# Side-chain swaps in an antibody against a protein adenylyltransferase

The target, a protein adenylyltransferase from Methanomicrobiales (possibly one domain of it): MVSIAVTTIIRKGRGGEDLRRLEEHLTILRESFGVRRIGIFGSVARGEETPASDIDILVEFARGRATFQNFMSLIAYLEDLFGRKVDVVTTGGIDPYLRPYTLREVIWCEA

The starting antibody Fv, its heavy (H:) and light (L:) chains each numbered sequentially: VH: QVQLQESGPGLVAPSQSLSITCTVSGFSLTSYSVNWVRQPPGKGLEWLGMIRVSGNTIYNSALKSRLSISKDNSKSQVFLKMNSLHTDDTARYYCARLSPFSPAYWGQGTTLTVSS VL: DIVLTQSPASLSASVGETVTITCRASGNVNILLAWYQQKQGKSPQLLVYSASKLADGVPSRFSGSGSGTQYSLKINSLQPEDFGSYYCQHLFMFPWTFGGGTKLEIK

Predicted complex (target, then binder):
Amino acid sequence: MVSIAVTTIIRKGRGGEDLRRLEEHLTILRESFGVRRIGIFGSVARGEETPASDIDILVEFARGRATFQNFMSLIAYLEDLFGRKVDVVTTGGIDPYLRPYTLREVIWCEA
Amino acid sequence: QVQLQESGPGLVAPSQSLSITCTVSGFSLTSYSVNWVRQPPGKGLEWLGMIRVSGNTIYNSALKSRLSISKDNSKSQVFLKMNSLHTDDTARYYCARLSPFSPAYWGQGTTLTVSS
Amino acid sequence: DIVLTQSPASLSASVGETVTITCRASGNVNILLAWYQQKQGKSPQLLVYSASKLADGVPSRFSGSGSGTQYSLKINSLQPEDFGSYYCQHLFMFPWTFGGGTKLEIK
Repeated sequence: MVSIAVTTIIRKGRGGEDLRRLEEHLTILRESFGVRRIGIFGSVARGEETPASDIDILVEFARGRATFQNFMSLIAYLEDLFGRKVDVVTTGGIDPYLRPYTLREVIWCEA
Repeated sequence: QVQLQESGPGLVAPSQSLSITCTVSGFSLTSYSVNWVRQPPGKGLEWLGMIRVSGNTIYNSALKSRLSISKDNSKSQVFLKMNSLHTDDTARYYCARLSPFSPAYWGQGTTLTVSS
Repeated sequence: DIVLTQSPASLSASVGETVTITCRASGNVNILLAWYQQKQGKSPQLLVYSASKLADGVPSRFSGSGSGTQYSLKINSLQPEDFGSYYCQHLFMFPWTFGGGTKLEIK
């Protein structure tokens, strides 16, 4: 569980700008791509990103929306939004060995 | 200033292969995807595919078996290859930087004629 | 695939008239829609993106509108330079298809 104070610190850094940008698009993400939840994990969430770092995105799709076409379209949308490579993982697709670590570090966009 | 410019062979015989180069300036291929679009004479526009910043590609399914898009980030070049050409592939070919929420930029296009 | 149907396919109008071109999508494209003008022998030129945002340098007599599956391009007070072909394109789900085009001719 990430405290409010830790979340506030992360939101002020480079990862905070990435997260804010993602939050600005939540309406399209929910309504058009069927996103139930979306968040940032990995180096960006840990405050370790560089300008060249990929952005690791964790997504939960609404029922029936985890299709190949929807997934590929979402990746392209996010890459255009961030202007750099984006790696998208679904909640059901997390590597089992990494799942507890990923879920612990993810910073979800606020609804 | 964003610019894209296509360069291709002009005339190719049926059954041979097409190779077109798109040279870009004013932006980095590590930050923006590039799209290919064609337009047969007197007809509408047809999206062919995209190469993402990652280098991964998406193709128009009708042409997927014959298309290959690649790039060289350091040279600011994107490449379109198409195999097994037939006369229906005669068209003007464009590369374009397209975006769902920002301006689009198009090259001038290069004409391909497929004829024996 | 999302199919875009433009109406009308061709249109004759006089300078000074107001015209509207429509683009109907076979599925929701969520304002991720662009309009292009293409003059004979030239590449497409962007007029509108995100359904309603005017591209730089485009005269204010052009306007885009719509949501969901229904979109329109309106040209107020046609000028001689406005005659040509117009295309819509969606940029939502792949493939990023174009409409069939509308040819705007001088009456």

All structures, and all verdicts on whether binding rises, falls or holds, are computed rather than measured.

## CDR-H3, CDR-H2 and the target's helices

What does swapping H:Phe101 to Trp do in CDR-H3? Predicted affinity is far lower, so the starting design remains the reference, the best so far. Phe lies against the target's His25, Tyr77, Asp80 and Leu81 (target residues carry no prefix). With Trp, the complex cannot be modelled reliably, perhaps because the larger ring does not fit.

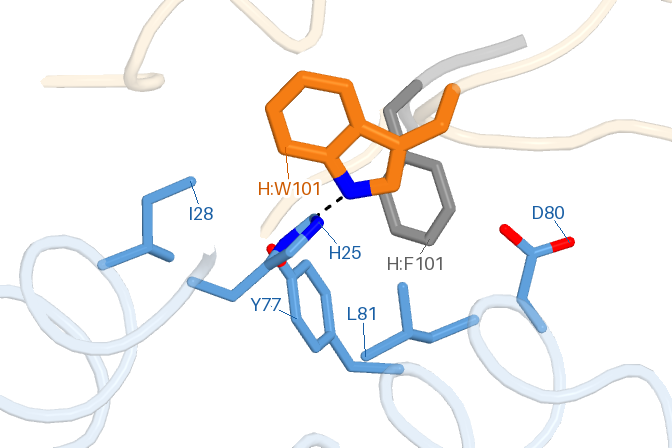
H:Phe101 to Trp near His25, Tyr77, Asp80 and Leu81, with the old side chain gray, the new one orange and target residues blue. In every panel, a dashed line is a polar contact in that particular model; the text follows the consensus of the predictions, so the two can differ.

How does H:Arg52 to Met fare in CDR-H2? This variant is expected to be a stronger binder and becomes the reference. Arg only grazes Met72, Ile75 and Glu79, whereas Met settles against Met72, Ile75 and Ala76. An uncharged, flexible chain probably suits this greasy helical patch. L:Asn30 and L:Phe92 also gain contact with Ile28.

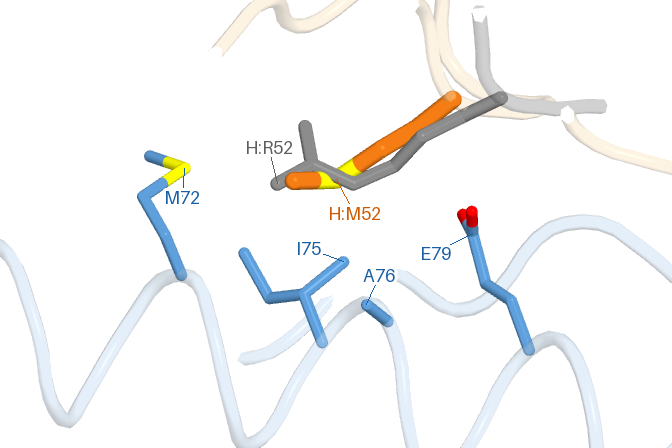
H:Arg52 to Met beside Met72, Ile75, Ala76 and Glu79.

What if H:Ser31 to Asn, in CDR-H1, accompanies H:Met52 to Arg? The pair is expected to reduce affinity and is dropped. Asn hydrogen-bonds to the backbone of Gly83, which Ser only brushes, but Arg keeps just Ile75 of Met's partners. The previous round points to Arg as the likely cost.

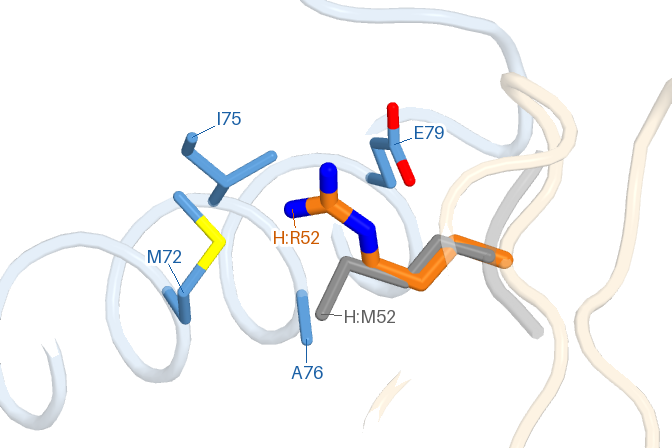
H:Met52 to Arg beside Met72, Ile75, Ala76 and Glu79.

## CDR-L3 and the interface margins

What comes of pairing H:Leu98 to Tyr with L:Phe92 to Trp? The design is far inferior by the score, and no dependable complex emerges. In the reference, H:Leu98 hardly reaches Asp80, while L:Phe92 rests on Ile28, Ser32 and Phe33. Both swaps add bulk, and either could be responsible.

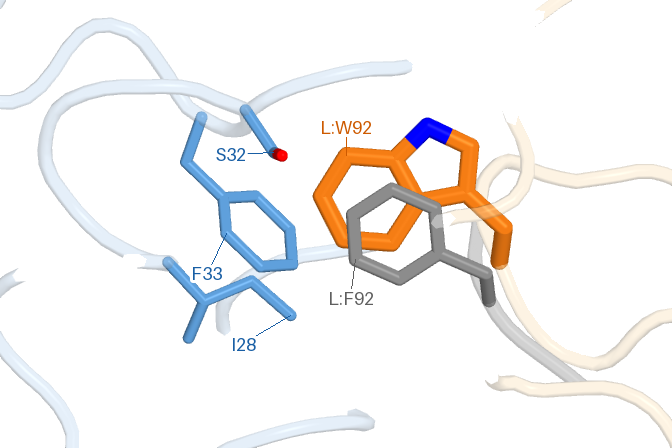
L:Phe92 to Trp near Ile28, Ser32 and Phe33.

Does H:Val34 to Ile matter in CDR-H1? Predicted affinity is about the same, and the reference keeps Val. Neither residue makes lasting contact with the target, which probably explains why the extra carbon goes unnoticed.

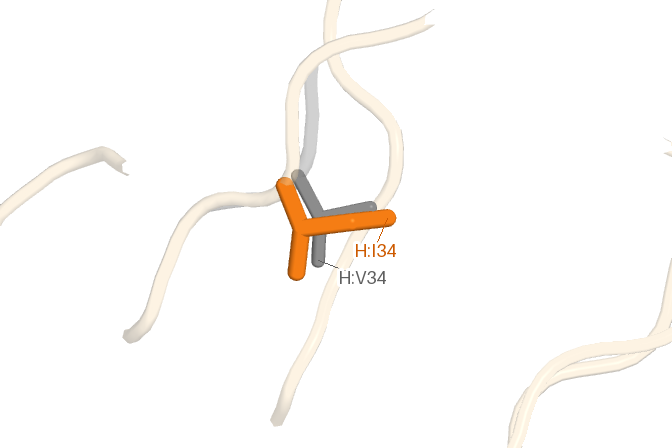
H:Val34 to Ile, with no target residue close enough to draw.

And L:Pro95 to Ala, in CDR-L3? A weaker binder is expected, so Pro stays. Its faint contact with Gln69 disappears. Next door, L:Phe94 trades its backbone hydrogen bond to Gln69 for simple contact and stops nestling against Met72 and Ser73. Proline's rigid ring may hold the loop in shape.

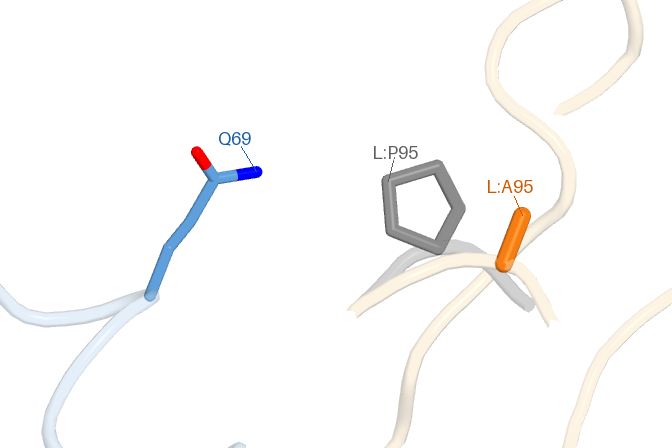
L:Pro95 to Ala near Gln69.

## Around Glu79, Asp80 and Lys85

How do H:Val53 to Ile and L:Phe94 to Met perform together? They are expected to enhance affinity, and both enter the reference. Ile keeps Val's backbone hydrogen bond to Glu79 and its contact with Lys85, and also leans on Glu79, Gly83 and Arg84. Met retains the backbone bond and contact with Ser73 but gives up Gln69, Met72 and Ala76. Ile's longer reach is a plausible benefit, though neither swap is tested alone.

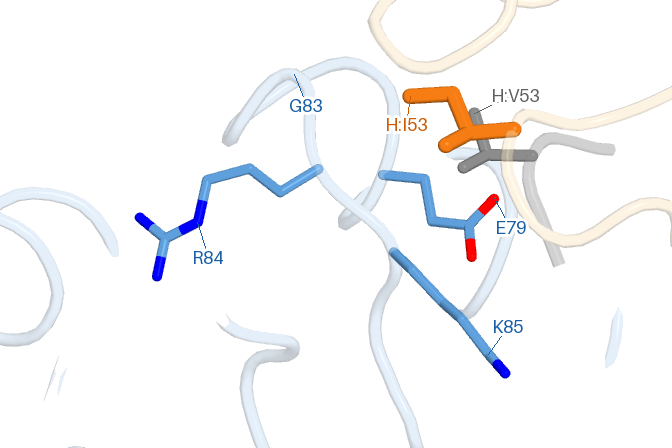
H:Val53 to Ile beside Glu79, Gly83, Arg84 and Lys85.

What follows from H:Ser54 to Thr in CDR-H2? Predicted affinity is much lower, and Ser stays. Like Ser, Thr hydrogen-bonds to Glu79 through backbone and side chain and touches Lys85. H:Ile53 loses Gly83 and H:Ile58 loses Met72, so the added methyl may nudge the loop, but the contacts hardly explain so large a drop.

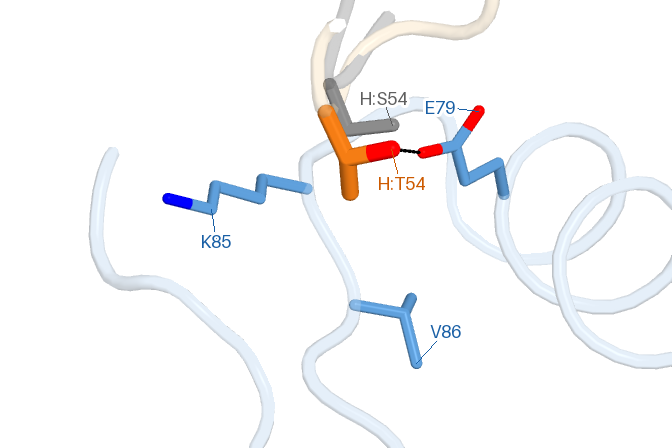
H:Ser54 to Thr near Glu79, Lys85 and Val86.

What is the effect of H:Ser99 to Ile in CDR-H3? The variant is inferior by the score and is set aside. Ile presses against Asp80, which Ser only skims, and H:Ser33 gains a hydrogen bond there. However, H:Ile53 loses Lys85 and H:Asn56 loses Met72. A greasy side chain may be a poor neighbor for the carboxylate.

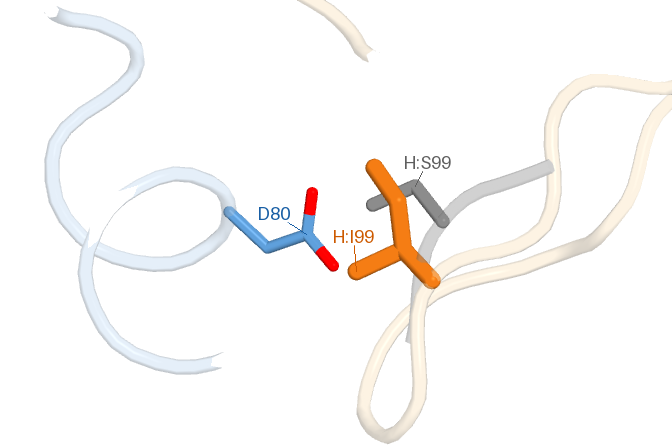
H:Ser99 to Ile beside Asp80.

Where does H:Ile58 to Leu leave the design? It is expected to bind about as well, and the reference is unchanged. Both isomers lie against Met72, suggesting that this nonpolar contact tolerates either branching pattern.

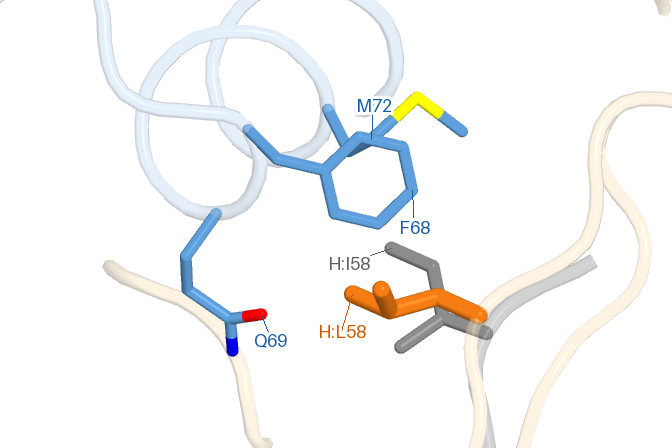
H:Ile58 to Leu near Phe68, Gln69 and Met72.

How does H:Ser54 to His turn out? It is expected to be a much weaker binder and is discarded. His hydrogen-bonds to Glu79 and Asp87 and touches Lys85 and Val86. Yet Ser's backbone bond to Glu79 is gone, and H:Ile53 loses Gly83. As with Thr, extra bulk may displace the loop.

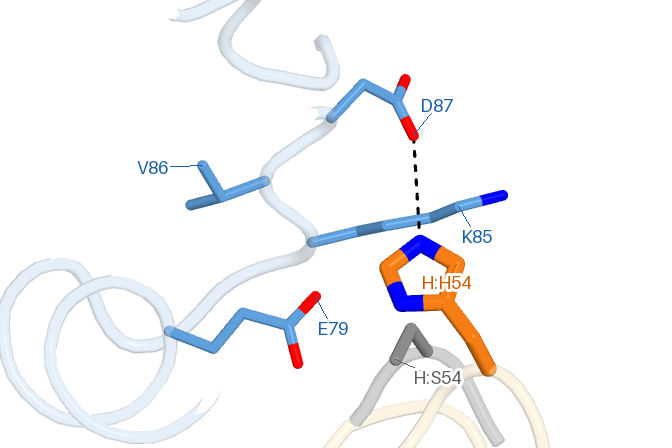
H:Ser54 to His near Glu79, Lys85, Val86 and Asp87.

What about H:Ser54 to Asp with H:Ser99 to Pro? Predicted affinity is lower, and neither is kept. Asp forfeits Ser's bonds to Glu79, possibly through charge repulsion, and H:Ile53 loses its own Glu79 bond along with Gly83 and Arg84. Pro sits closer against Asp80, to which H:Phe101 and H:Ser102 gain hydrogen bonds. The separate effects are unknown.

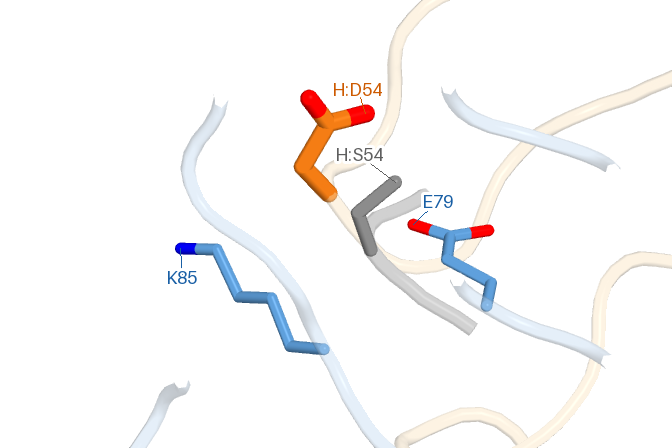
H:Ser54 to Asp near Glu79 and Lys85.

What results from H:Ile53 to Leu plus H:Phe101 to Tyr? The combination is expected to reduce affinity sharply and is left behind. Leu misses Gly83, and H:Ser54 loses its bonds to Glu79. Tyr keeps His25 and Tyr77, hydrogen-bonding to the latter, but lets go of Asp80 and Leu81. Either the altered branching or the added hydroxyl could be at fault.

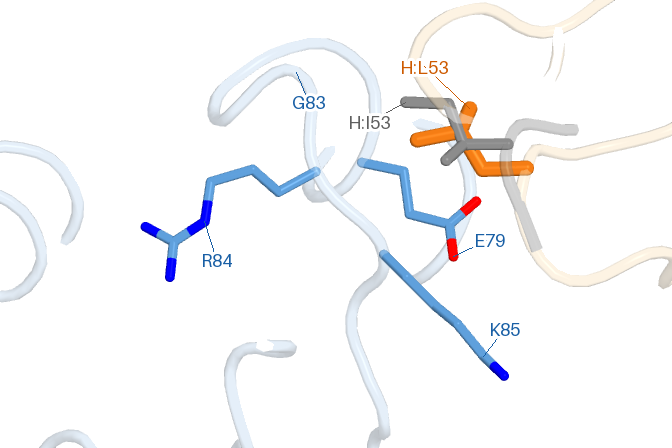
H:Ile53 to Leu beside Glu79, Gly83, Arg84 and Lys85.

How does the design respond to H:Ser33 to Ile with H:Ile53 to Arg? It is far inferior by the score, and the reference stands. Ser33 of the heavy chain normally just brushes Asp80, while H:Ile53 spans Glu79 and Gly83 to Lys85. No trustworthy complex is predicted for the variant, so crowding is only a guess.

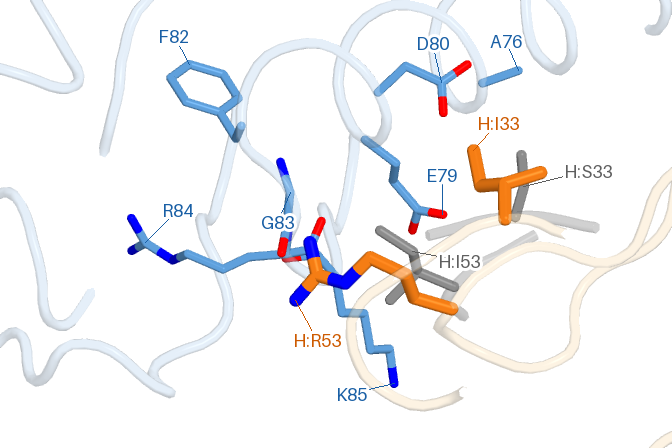
H:Ser33 to Ile and H:Ile53 to Arg, laid onto the reference's pose, near Glu79, Asp80, Gly83, Arg84 and Lys85.

And H:Ile53 to Arg alone? Predicted affinity is lower, so Ile stays. Arg forms salt bridges with Glu79 and Asp80, but leaves Gly83, and H:Ser54 loses both bonds to Glu79. The new charge pairs apparently do not repay that disruption. This milder drop suggests that H:Ile33 adds to the previous round's damage.

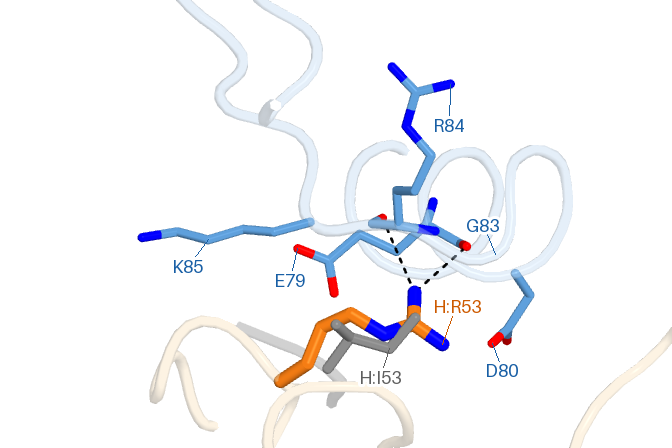
H:Ile53 to Arg among Glu79, Asp80, Gly83, Arg84 and Lys85.

## The Met72 and Ser32 patches

What does H:Met52 to Gln bring? A weaker binder is expected, and Met is retained. Gln touches Ala76 but not Met72 or Ile75, and H:Ser54 loses its side-chain bond to Glu79. Like Arg, Gln is probably too polar for this patch.

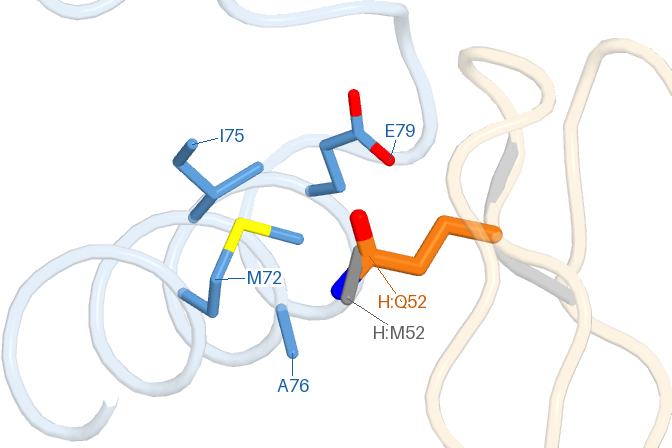
H:Met52 to Gln beside Met72, Ile75, Ala76 and Glu79.

How does L:Phe92 to Tyr compare in CDR-L3? The swap is expected to reduce affinity and is not kept. Tyr hydrogen-bonds to the backbone of Ser32 and still meets Phe33, but abandons Ile28. H:Ser31 and H:Ser99 gain hydrogen bonds, while H:Ser54 loses one to Glu79. The hydroxyl may pull the ring from its nonpolar seat.

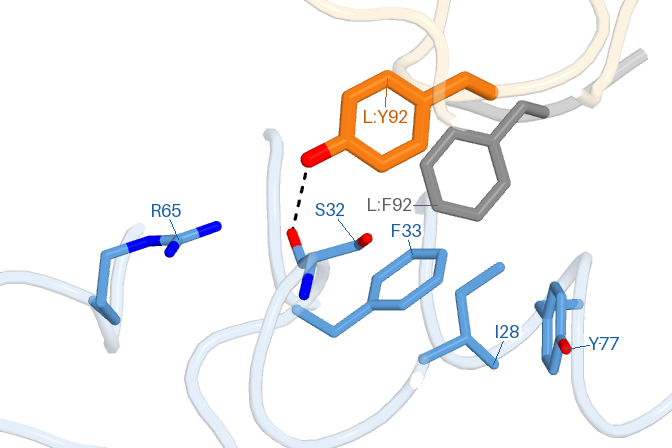
L:Phe92 to Tyr near Ile28, Ser32 and Phe33.

What happens with H:Asn56 to Arg and H:Pro100 to Asp? The design is superior by the score and becomes the reference. Arg extends Asn's contact with Met72 to Ile75, probably using its long hydrocarbon stem. Where Pro simply rests on Asp80, Asp hydrogen-bonds to it through the backbone, though this brings two negative charges close. H:Ser99 also bonds to Asp80, and L:Leu32 meets Tyr77. Neither swap can be credited alone.

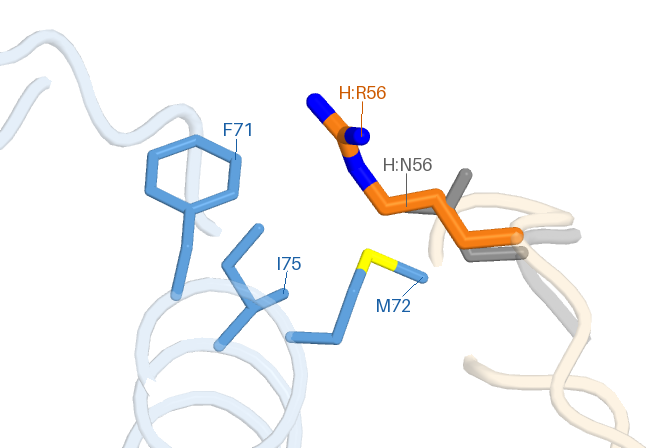
H:Asn56 to Arg near Phe71, Met72 and Ile75.

## The whole interface

The best design overall carries H:Met52, H:Ile53, H:Arg56, H:Asp100 and L:Met94, and is expected to be a far stronger binder than the start: VH: QVQLQESGPGLVAPSQSLSITCTVSGFSLTSYSVNWVRQPPGKGLEWLGMIMISGRTIYNSALKSRLSISKDNSKSQVFLKMNSLHTDDTARYYCARLSDFSPAYWGQGTTLTVSS VL: DIVLTQSPASLSASVGETVTITCRASGNVNILLAWYQQKQGKSPQLLVYSASKLADGVPSRFSGSGSGTQYSLKINSLQPEDFGSYYCQHLFMMPWTFGGGTKLEIK

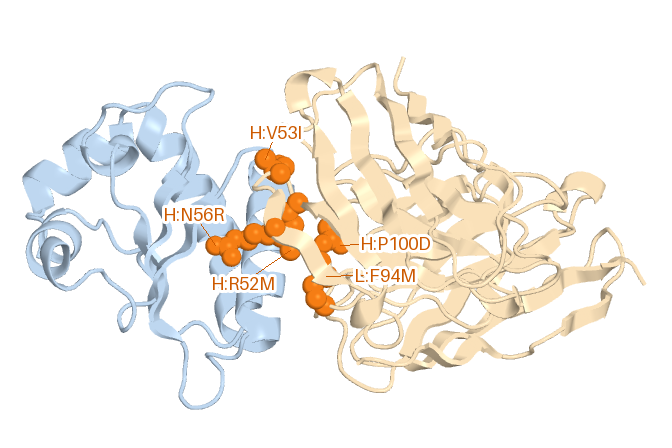
The final complex, with the target pale blue, the binder pale orange and side chains that differ from the start as orange spheres.

The predictions favor nonpolar cover for the target's Met72, Ile75 and Ala76: Met rather than Arg or Gln at H:52, and Ile or Leu at H:58. Around Glu79 and the Gly83 to Lys85 loop, they favor Ile at H:53 and a small, hydrogen-bonding Ser at H:54. Asp80 appears to want hydrogen-bond donors, supplied by H:Ser99 and the backbone of H:Asp100.

Phe is preferred at H:101, against His25, Tyr77 and Leu81, and at L:92, against Ser32 and Phe33. L:Pro95 seems to support the loop that meets Ser73. Arg at H:56, Asp at H:100 and Met at L:94 are supported only as parts of pairs.

The models argue against enlarging either Phe, replacing H:Ser54, or pursuing new hydrogen bonds and salt bridges at the expense of existing fit.